Nanobody design against a bacterial nucleotidyltransferase domain protein

The target is a bacterial polymerase beta nucleotidyltransferase domain-containing protein.

Target sequence: MKKHINPQEKIEQITTYLKQFHPQKIILFGSRAKGYATKHSDIDIAIDLPLDFRSQRKLKEEIEKLSGLLSVDILFMHEIDDRMQQQILKEGKILYEKE

Starting nanobody, numbered sequentially along the chain: QVQLVESGGGPVEAGGSLRLSCAASGRTLDDYAVAWFRQAPGKEREFLSVLIWSIDHTSIADSVKGRFTMSRDPAKITVYLQMNGLKPEDTAVYYCAAKNKFSPLLAESESGYADWGQGTQVTVSS

The two are predicted to dock like this:
């Protein structure tokens, strides 16, 4: 067995990959942002980056390659309703924000 | 390793346009982010734009947004930098560079790129 998968290290790798698209924000949300994740919890990331659906699918596929055994869920902020956007912004942990 | 060759530089009058090309060989660019940088005399290399090849997504630095655009031709394994409204301060050597898209190094930093072209000179006269 090579190496133990570190969720925080993987979150950093995903964040660096996503920053290349110059999004407005990258936000960790869900149980990992709230501090009660287990080692099996999903990585939930919201990204403020308007992409068409084909590009979104390709990006999600690349995140799957990068994440390996960890399950990662990507939400695009422009596709969720205002209430959920406000909840993510309020409760999430900002991983990256464009100045 | 990806081999990169820039072309299309040269003299141009202020207000004019140029299109730079960066042809890749040795391998496909599916695993790469490809960027344009420039270096004016006495200055450090400046990030201009990056294209994520697999998704065909481009980002442009604010300093040149609205004047420069980046694109690709997948059949020729080539990226382009279209430069419009050129100014004397755009005079520089222009470089293309490639990094692995999953590398932890930043796309805006020259140190993040392992493969570089030799550069092409752009000279904008007033």
């Amino acid at each position: 067995m090579k190496k133990h998968i570190n969720p925080q290290e993987k979150i950093e790798q995903i964040t660096t990959y996503l920053k290349q698209f110059h999004p407005q924000k990258i936000i960790l949300f869900g149980s990992r942002a709230k501090g009660y994740a287990t080692k099996h919890s999903d990585i939930d990331i919201a990204i403020d980056l308007p992409l068409d659906f084909r590009s979104q699918r390709k990006l999600k596929e690349e995140i799957e390659k990068l994440s390996g055994l960890l399950s990662v869920d990507i939400l695009f902020m422009h596709e969720i309703d205002d209430r959920m956007q406000q909840q993510i912004l309020k409760e999430g942990k900002i991983l990256y924000e464009k100045e | 390793q990806v081999q990169l060759v820039e072309s299309g530089g040269g003299p141009v009058e202020a207000g004019g346009s140029l299109r730079l090309s960066c042809a890749a060989s040795g391998r496909t660019l599916d695993d790469y982010a490809v960027a344009w940088f420039r270096q004016a005399p006495g200055k450090e290399r400046e990030f201009l734009s990056v294209l994520i090849w697999s998704i065909d997504h481009t980002s442009i630095a604010d300093s040149v947004k609205g004047r420069f655009t980046m694109s690709r031709d997948p059949a020729k394994i080539t990226v382009y930098l279209q430069m419009n409204g050129l100014k004397p301060e755009d005079t520089a050597v222009y470089y293309c560079a490639a990094k692995n898209k999953f590398s932890p190094l930043l796309a805006e930093s020259e140190s993040g790129y392992a493969d570089w072209g030799q550069g092409t000179q752009v000279t904008v006269s007033s």

All structures and outcomes here are computed predictions, untested by experiment.

Binder I55, in CDR2, rests against target F21, S55, K58, L59 and E62. Binder K101, in CDR3, touches target Y17, salt-bridges to E62 and makes a backbone hydrogen bond to Q20. Is I55L with K101R predicted to improve on the starting template?

Result: No, a large step backward. The variant has no reliable pose, and the effects of the two swaps cannot be separated.

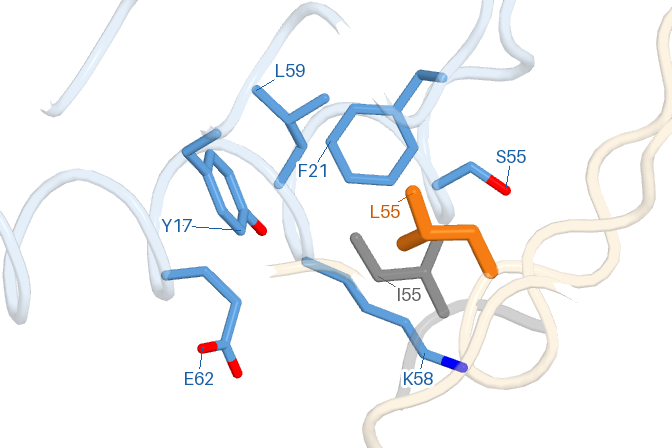
I55L, old side chain gray and new orange, with target Y17, F21, S55, K58, L59 and E62 in blue. Only one of the repeated predictions is pictured each time, with dashes for its possible hydrogen bonds; the discussion ignores those that don't recur across predictions.

Binder V50, in CDR2, grazes target Q20. What is the predicted binding outcome of V50S?

Result: A large reduction, with no dependable placement on the target. Valine may support the nanobody's own packing in a way that small, polar serine cannot.

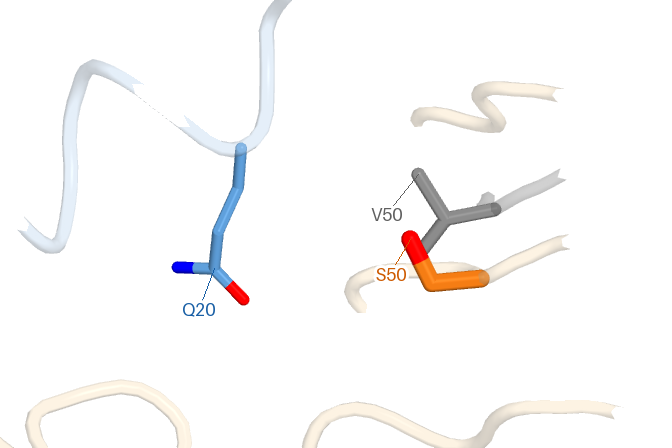
V50S beside target Q20.

Binder S54, in CDR2, hydrogen-bonds to target E62. Suppose S54Q is introduced: what happens to predicted binding?

Result: It decreases sharply. Glutamine touches E62 without the hydrogen bond, while binder F47 and K101 lose their packing against target H22 and E62, respectively. The longer side chain may nudge the binder out of position.

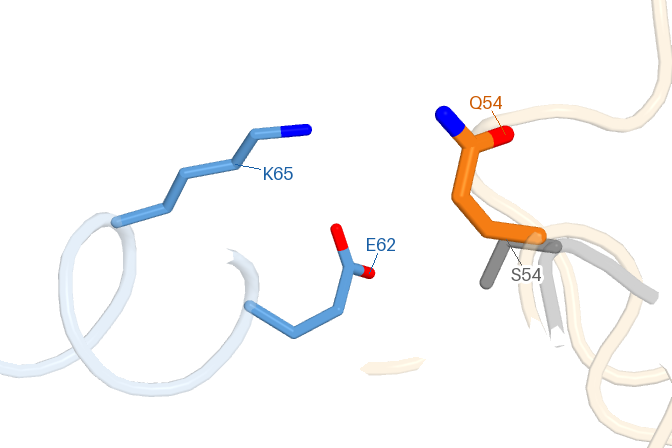
S54Q with target E62 and K65.

Binder I52, in CDR2, lies against target Q20 and F21, and binder A107, in CDR3, also meets Q20. Is I52P with A107P expected to improve on the template?

Result: No, a major step backward, leaving the pose uncertain. Proline restricts the backbone and removes its amide hydrogen, so either swap could distort its loop.

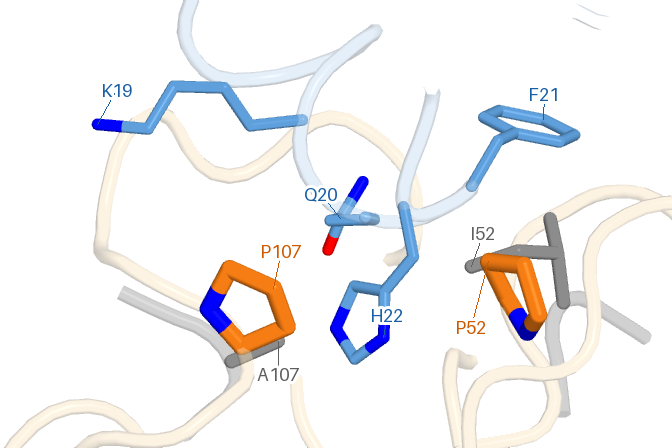
I52P and A107P overlaid on the template's pose, with target K19, Q20, F21 and H22.

Binder P104, in CDR3, only brushes target T16. What is the modelled binding outcome of P104W?

Result: A reduction. Tryptophan reaches target E9, E12 and Q13, and binder S59 gains a hydrogen bond to the target's Q20 backbone. These additions do not explain the loss; perhaps proline's rigidity matters more than the extra surface.

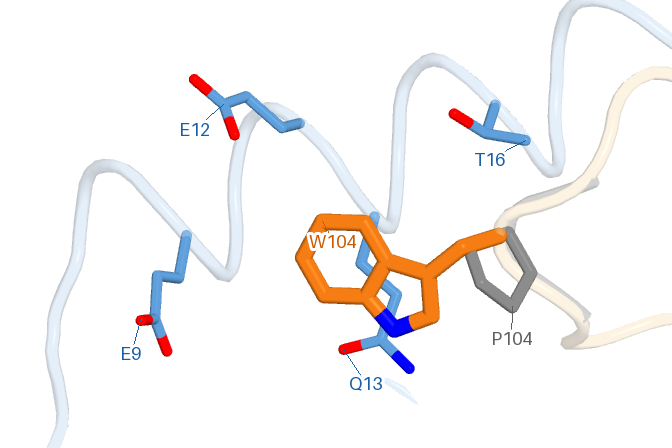
P104W with target E9, E12, Q13 and T16.

Binder I55 sits among the target's helical residues F21, S55, K58, L59 and E62. If I55F is introduced, what happens to predicted binding?

Result: It increases, and this variant becomes the template. Phenylalanine keeps the same neighbours, although target E62 loses its hydrogen bond with binder S54 and its packing with binder K101. The larger ring probably fills the hydrophobic space by target F21 and L59 more completely.

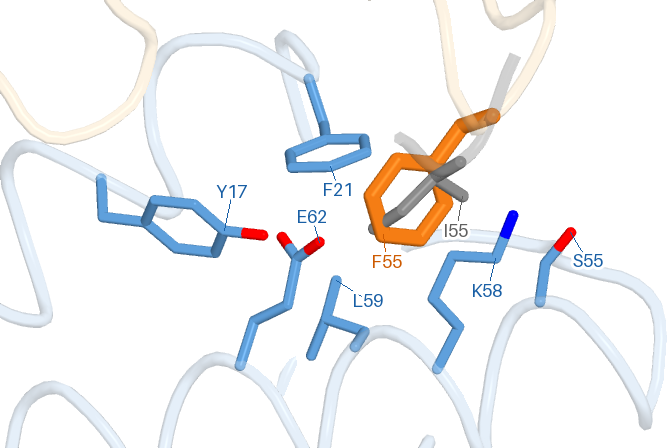
I55F among target Y17, F21, S55, K58, L59 and E62.

Binder F55 now covers that patch, from target F21 across to E62. Is F55L predicted to be an improvement?

Result: No, a large step backward. Leucine holds the rest of the patch but misses E62, and binder A107 and E108 lose their packing against target Q20 and H22, respectively. Hydrophobicity alone seems insufficient without a suitable size and shape.

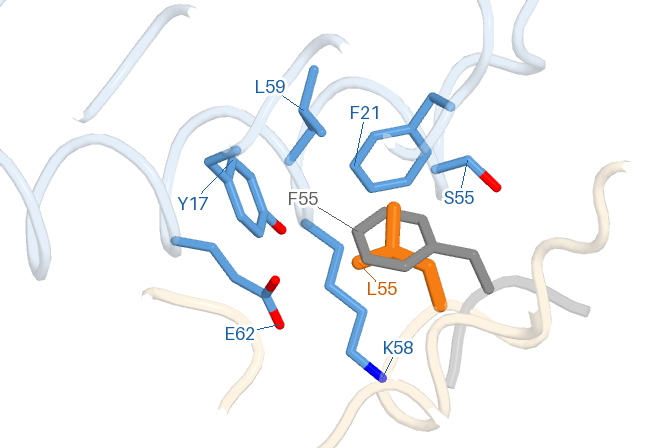
F55L with target Y17, F21, S55, K58, L59 and E62.

The ring of binder F55 has target F21 and L59 as nonpolar partners. What is the computed binding outcome of F55N?

Result: A large reduction, and no trustworthy pose emerges. Short, polar asparagine probably leaves the space underfilled and suits those partners poorly.

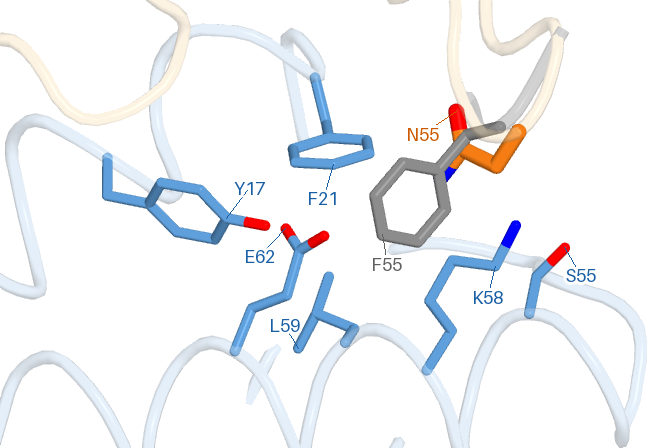
F55N overlaid on the template's pose, with target Y17, F21, S55, K58, L59 and E62.

Binder L106, in CDR3, lightly touches target T16 and K19. Suppose L106R is introduced: what happens to predicted binding?

Result: It falls steeply, and the binder cannot be placed with confidence. Arginine may be repelled by target K19, or the loop may need leucine for its own packing.

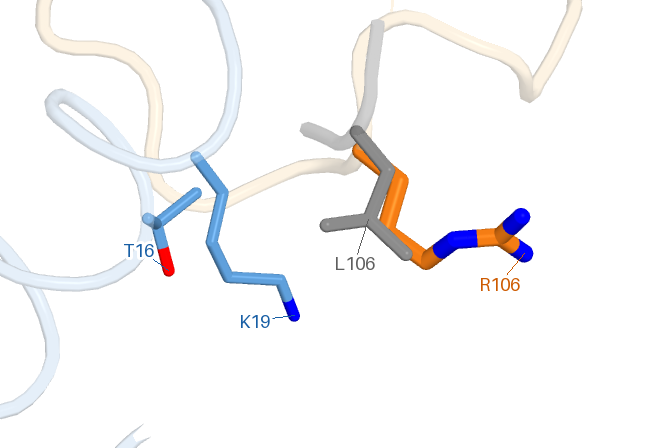
L106R near target T16 and K19.

Binder H57, in CDR2, leans on target F21. Is H57F expected to improve on the template?

Result: No, a major step backward, with no reliable pose. Phenylalanine keeps an aromatic ring but lacks histidine's nitrogens, so the position may need hydrogen bonding or a smaller ring.

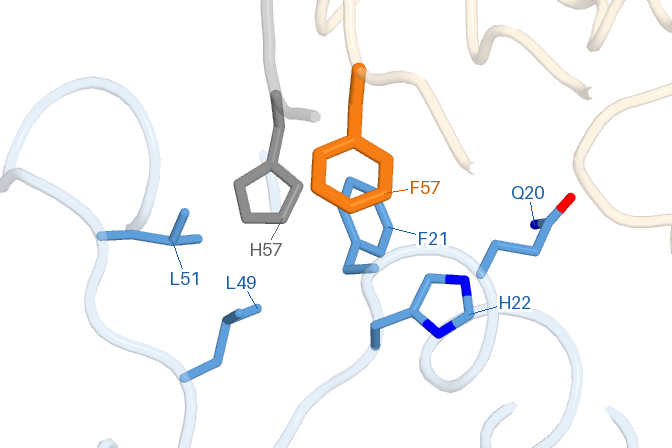
H57F with target Q20, F21, H22, L49 and L51.

Binder L105, in CDR3, makes only glancing contact with target T16. What is the predicted binding outcome of L105G?

Result: An improvement, and the swap joins the template. Glycine also just skims T16, so the contacts do not explain the gain. Its backbone freedom may let the loop settle more comfortably.

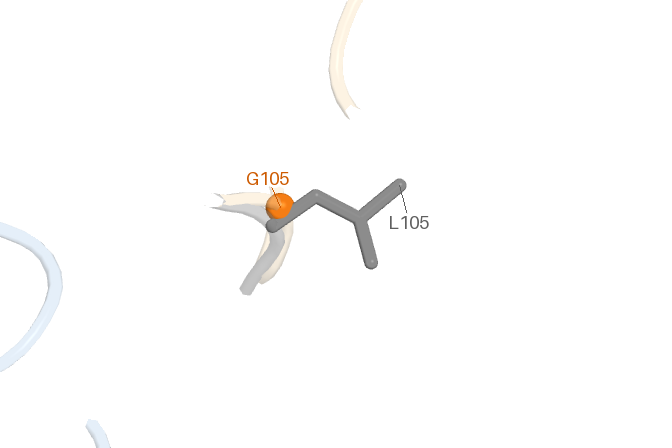
L105G, with no target residue near enough to draw.

Binder F55 contacts target F21, S55, K58, L59 and E62, while binder A107 meets target Q20. If F55L and A107S are introduced together, what happens to modelled binding?

Result: It decreases. Serine still meets Q20, but leucine again misses E62. Binder S54 trades its hydrogen bond to target K58 for one to E62, binder S59 replaces H57 in bonding to the target's F21 backbone, and binder K101 regains packing against E62. Losing the ring is the likely cause, given F55L alone, but the effect of A107S is not isolated.

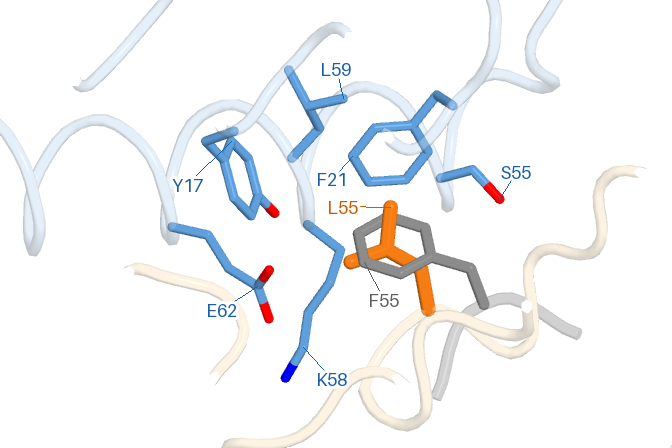
F55L amid target Y17, F21, S55, K58, L59 and E62.

Binder A33, in CDR1, grazes target Q20, and binder N100, in CDR3, has no consistent target contact. Is A33V with N100H predicted to improve on the template?

Result: Yes, an improvement, and both swaps are carried forward. Each new residue only brushes Q20, but binder K101 now presses against target E62 and binder F102 against target K65, although K101 also nears the like charge of that lysine. The pair may reposition CDR3; neither swap can be credited alone.

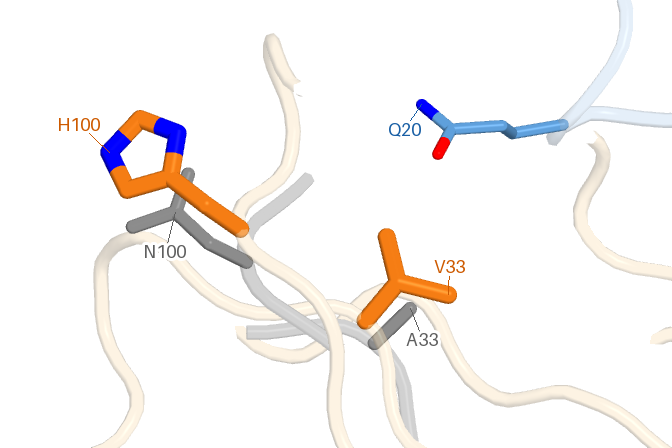
A33V and N100H around target Q20.

Binder F55 touches both nonpolar target residues, F21 and L59, and polar ones, S55, K58 and E62. What is the computed binding outcome of F55H?

Result: A large reduction. Histidine keeps these neighbours, now meeting E62 through a hydrogen bond, and binder S54 bonds to E62 too. The new bonds apparently cannot repay the cost of putting a more polar ring against the hydrophobic patch.

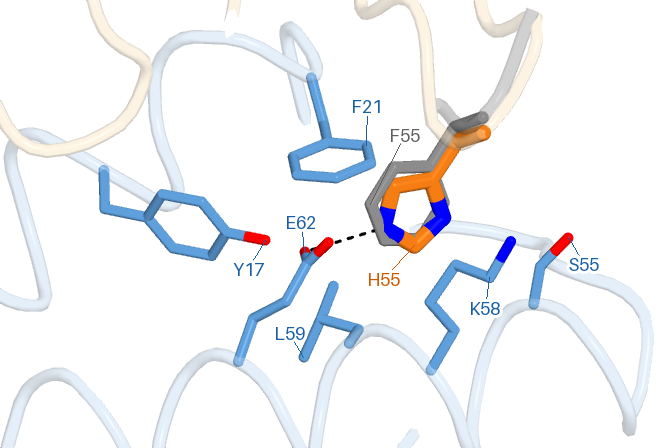
F55H with target Y17, F21, S55, K58, L59 and E62.

Binder F102, in CDR3, lies across target Y17, E62, K65 and L66. Suppose F102M is introduced: what happens to predicted binding?

Result: It decreases sharply. Methionine retains only Y17 and L66. Binder K101 and E108 lose packing against target E62 and H22, respectively, though binder L106 gains target K19. A flat, rigid ring probably spans these helices better than a flexible chain.

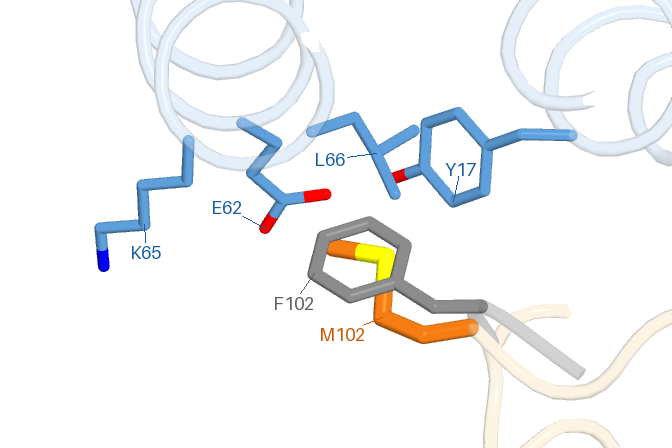
F102M with target Y17, E62, K65 and L66.

Binder I52 rests against target Q20 and F21. Is I52V expected to improve on the template?

Result: No, roughly equal, so the template keeps isoleucine. Valine preserves both contacts, and binder V33 settles against Q20. The missing carbon seems dispensable while a branched, nonpolar side chain remains.

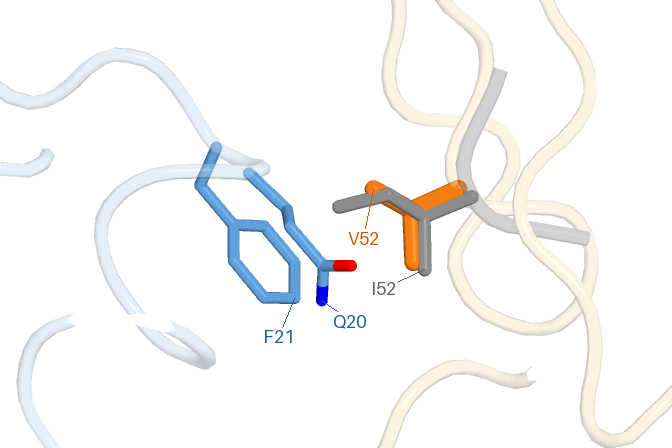
I52V beside target Q20 and F21.

Binder F55 nestles against target F21 and the helix bearing S55, K58, L59 and E62. What is the modelled binding outcome of F55Y?

Result: A reduction. Tyrosine keeps those contacts and adds hydrogen bonds to target Y17 and the L59 backbone, while binder S54 loses its backbone bond to target K58. Making room for the hydroxyl and stripping its water may cost more than the bonds return.

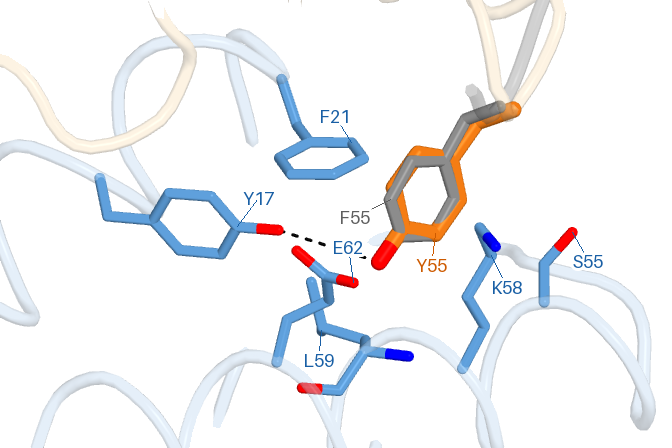
F55Y among target Y17, F21, S55, K58, L59 and E62.

Binder K101 touches target Y17, bonds to Q20 and salt-bridges to E62, close to the target's positive K65. If K101R is introduced alone, what happens to predicted binding?

Result: It stays about the same, and lysine is kept. Arginine reproduces every contact, suggesting that either long, positive side chain serves. This points to I55L as the likelier problem in the first variant, although the template has since changed.

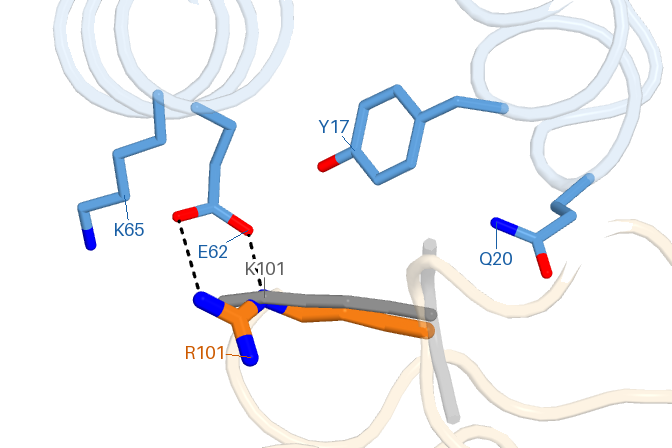
K101R with target Y17, Q20, E62 and K65.

The best design carries A33V, I55F, N100H and L105G. It is predicted to be far better than the start, with a confidently modelled interface.

Final sequence: QVQLVESGGGPVEAGGSLRLSCAASGRTLDDYVVAWFRQAPGKEREFLSVLIWSFDHTSIADSVKGRFTMSRDPAKITVYLQMNGLKPEDTAVYYCAAKHKFSPGLAESESGYADWGQGTQVTVSS

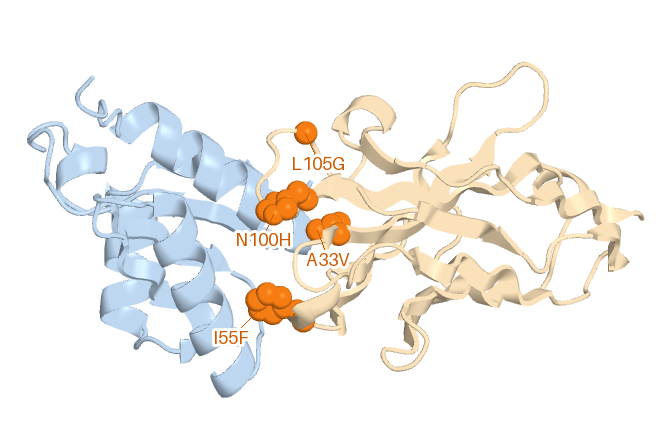
The final complex, target pale blue and binder pale orange, with side chains changed from the start as orange spheres.

Against this target, the predictions favor phenylalanine at binder position 55, facing target F21 and L59, and at binder position 102, spanning target Y17, E62, K65 and L66. They accept lysine or arginine at binder 101 to pair with target E62, and isoleucine or valine at binder 52 beside target Q20 and F21. Around these, binder H57 leans on target F21, while hydrogen bonds link binder S54 to target K58, binder K99 to target Q20, and binder S59 and E108 to target H22.

Binder positions with little direct contact matter too: the predictions favor G105, V33 together with H100, and keeping V50, P104 and L106. They disfavor leucine or polar groups at 55, glutamine at 54, phenylalanine at 57, methionine at 102, and paired prolines at 52 and 107. At binder position 55 especially, a close nonpolar fit appears to be worth more than extra hydrogen bonds.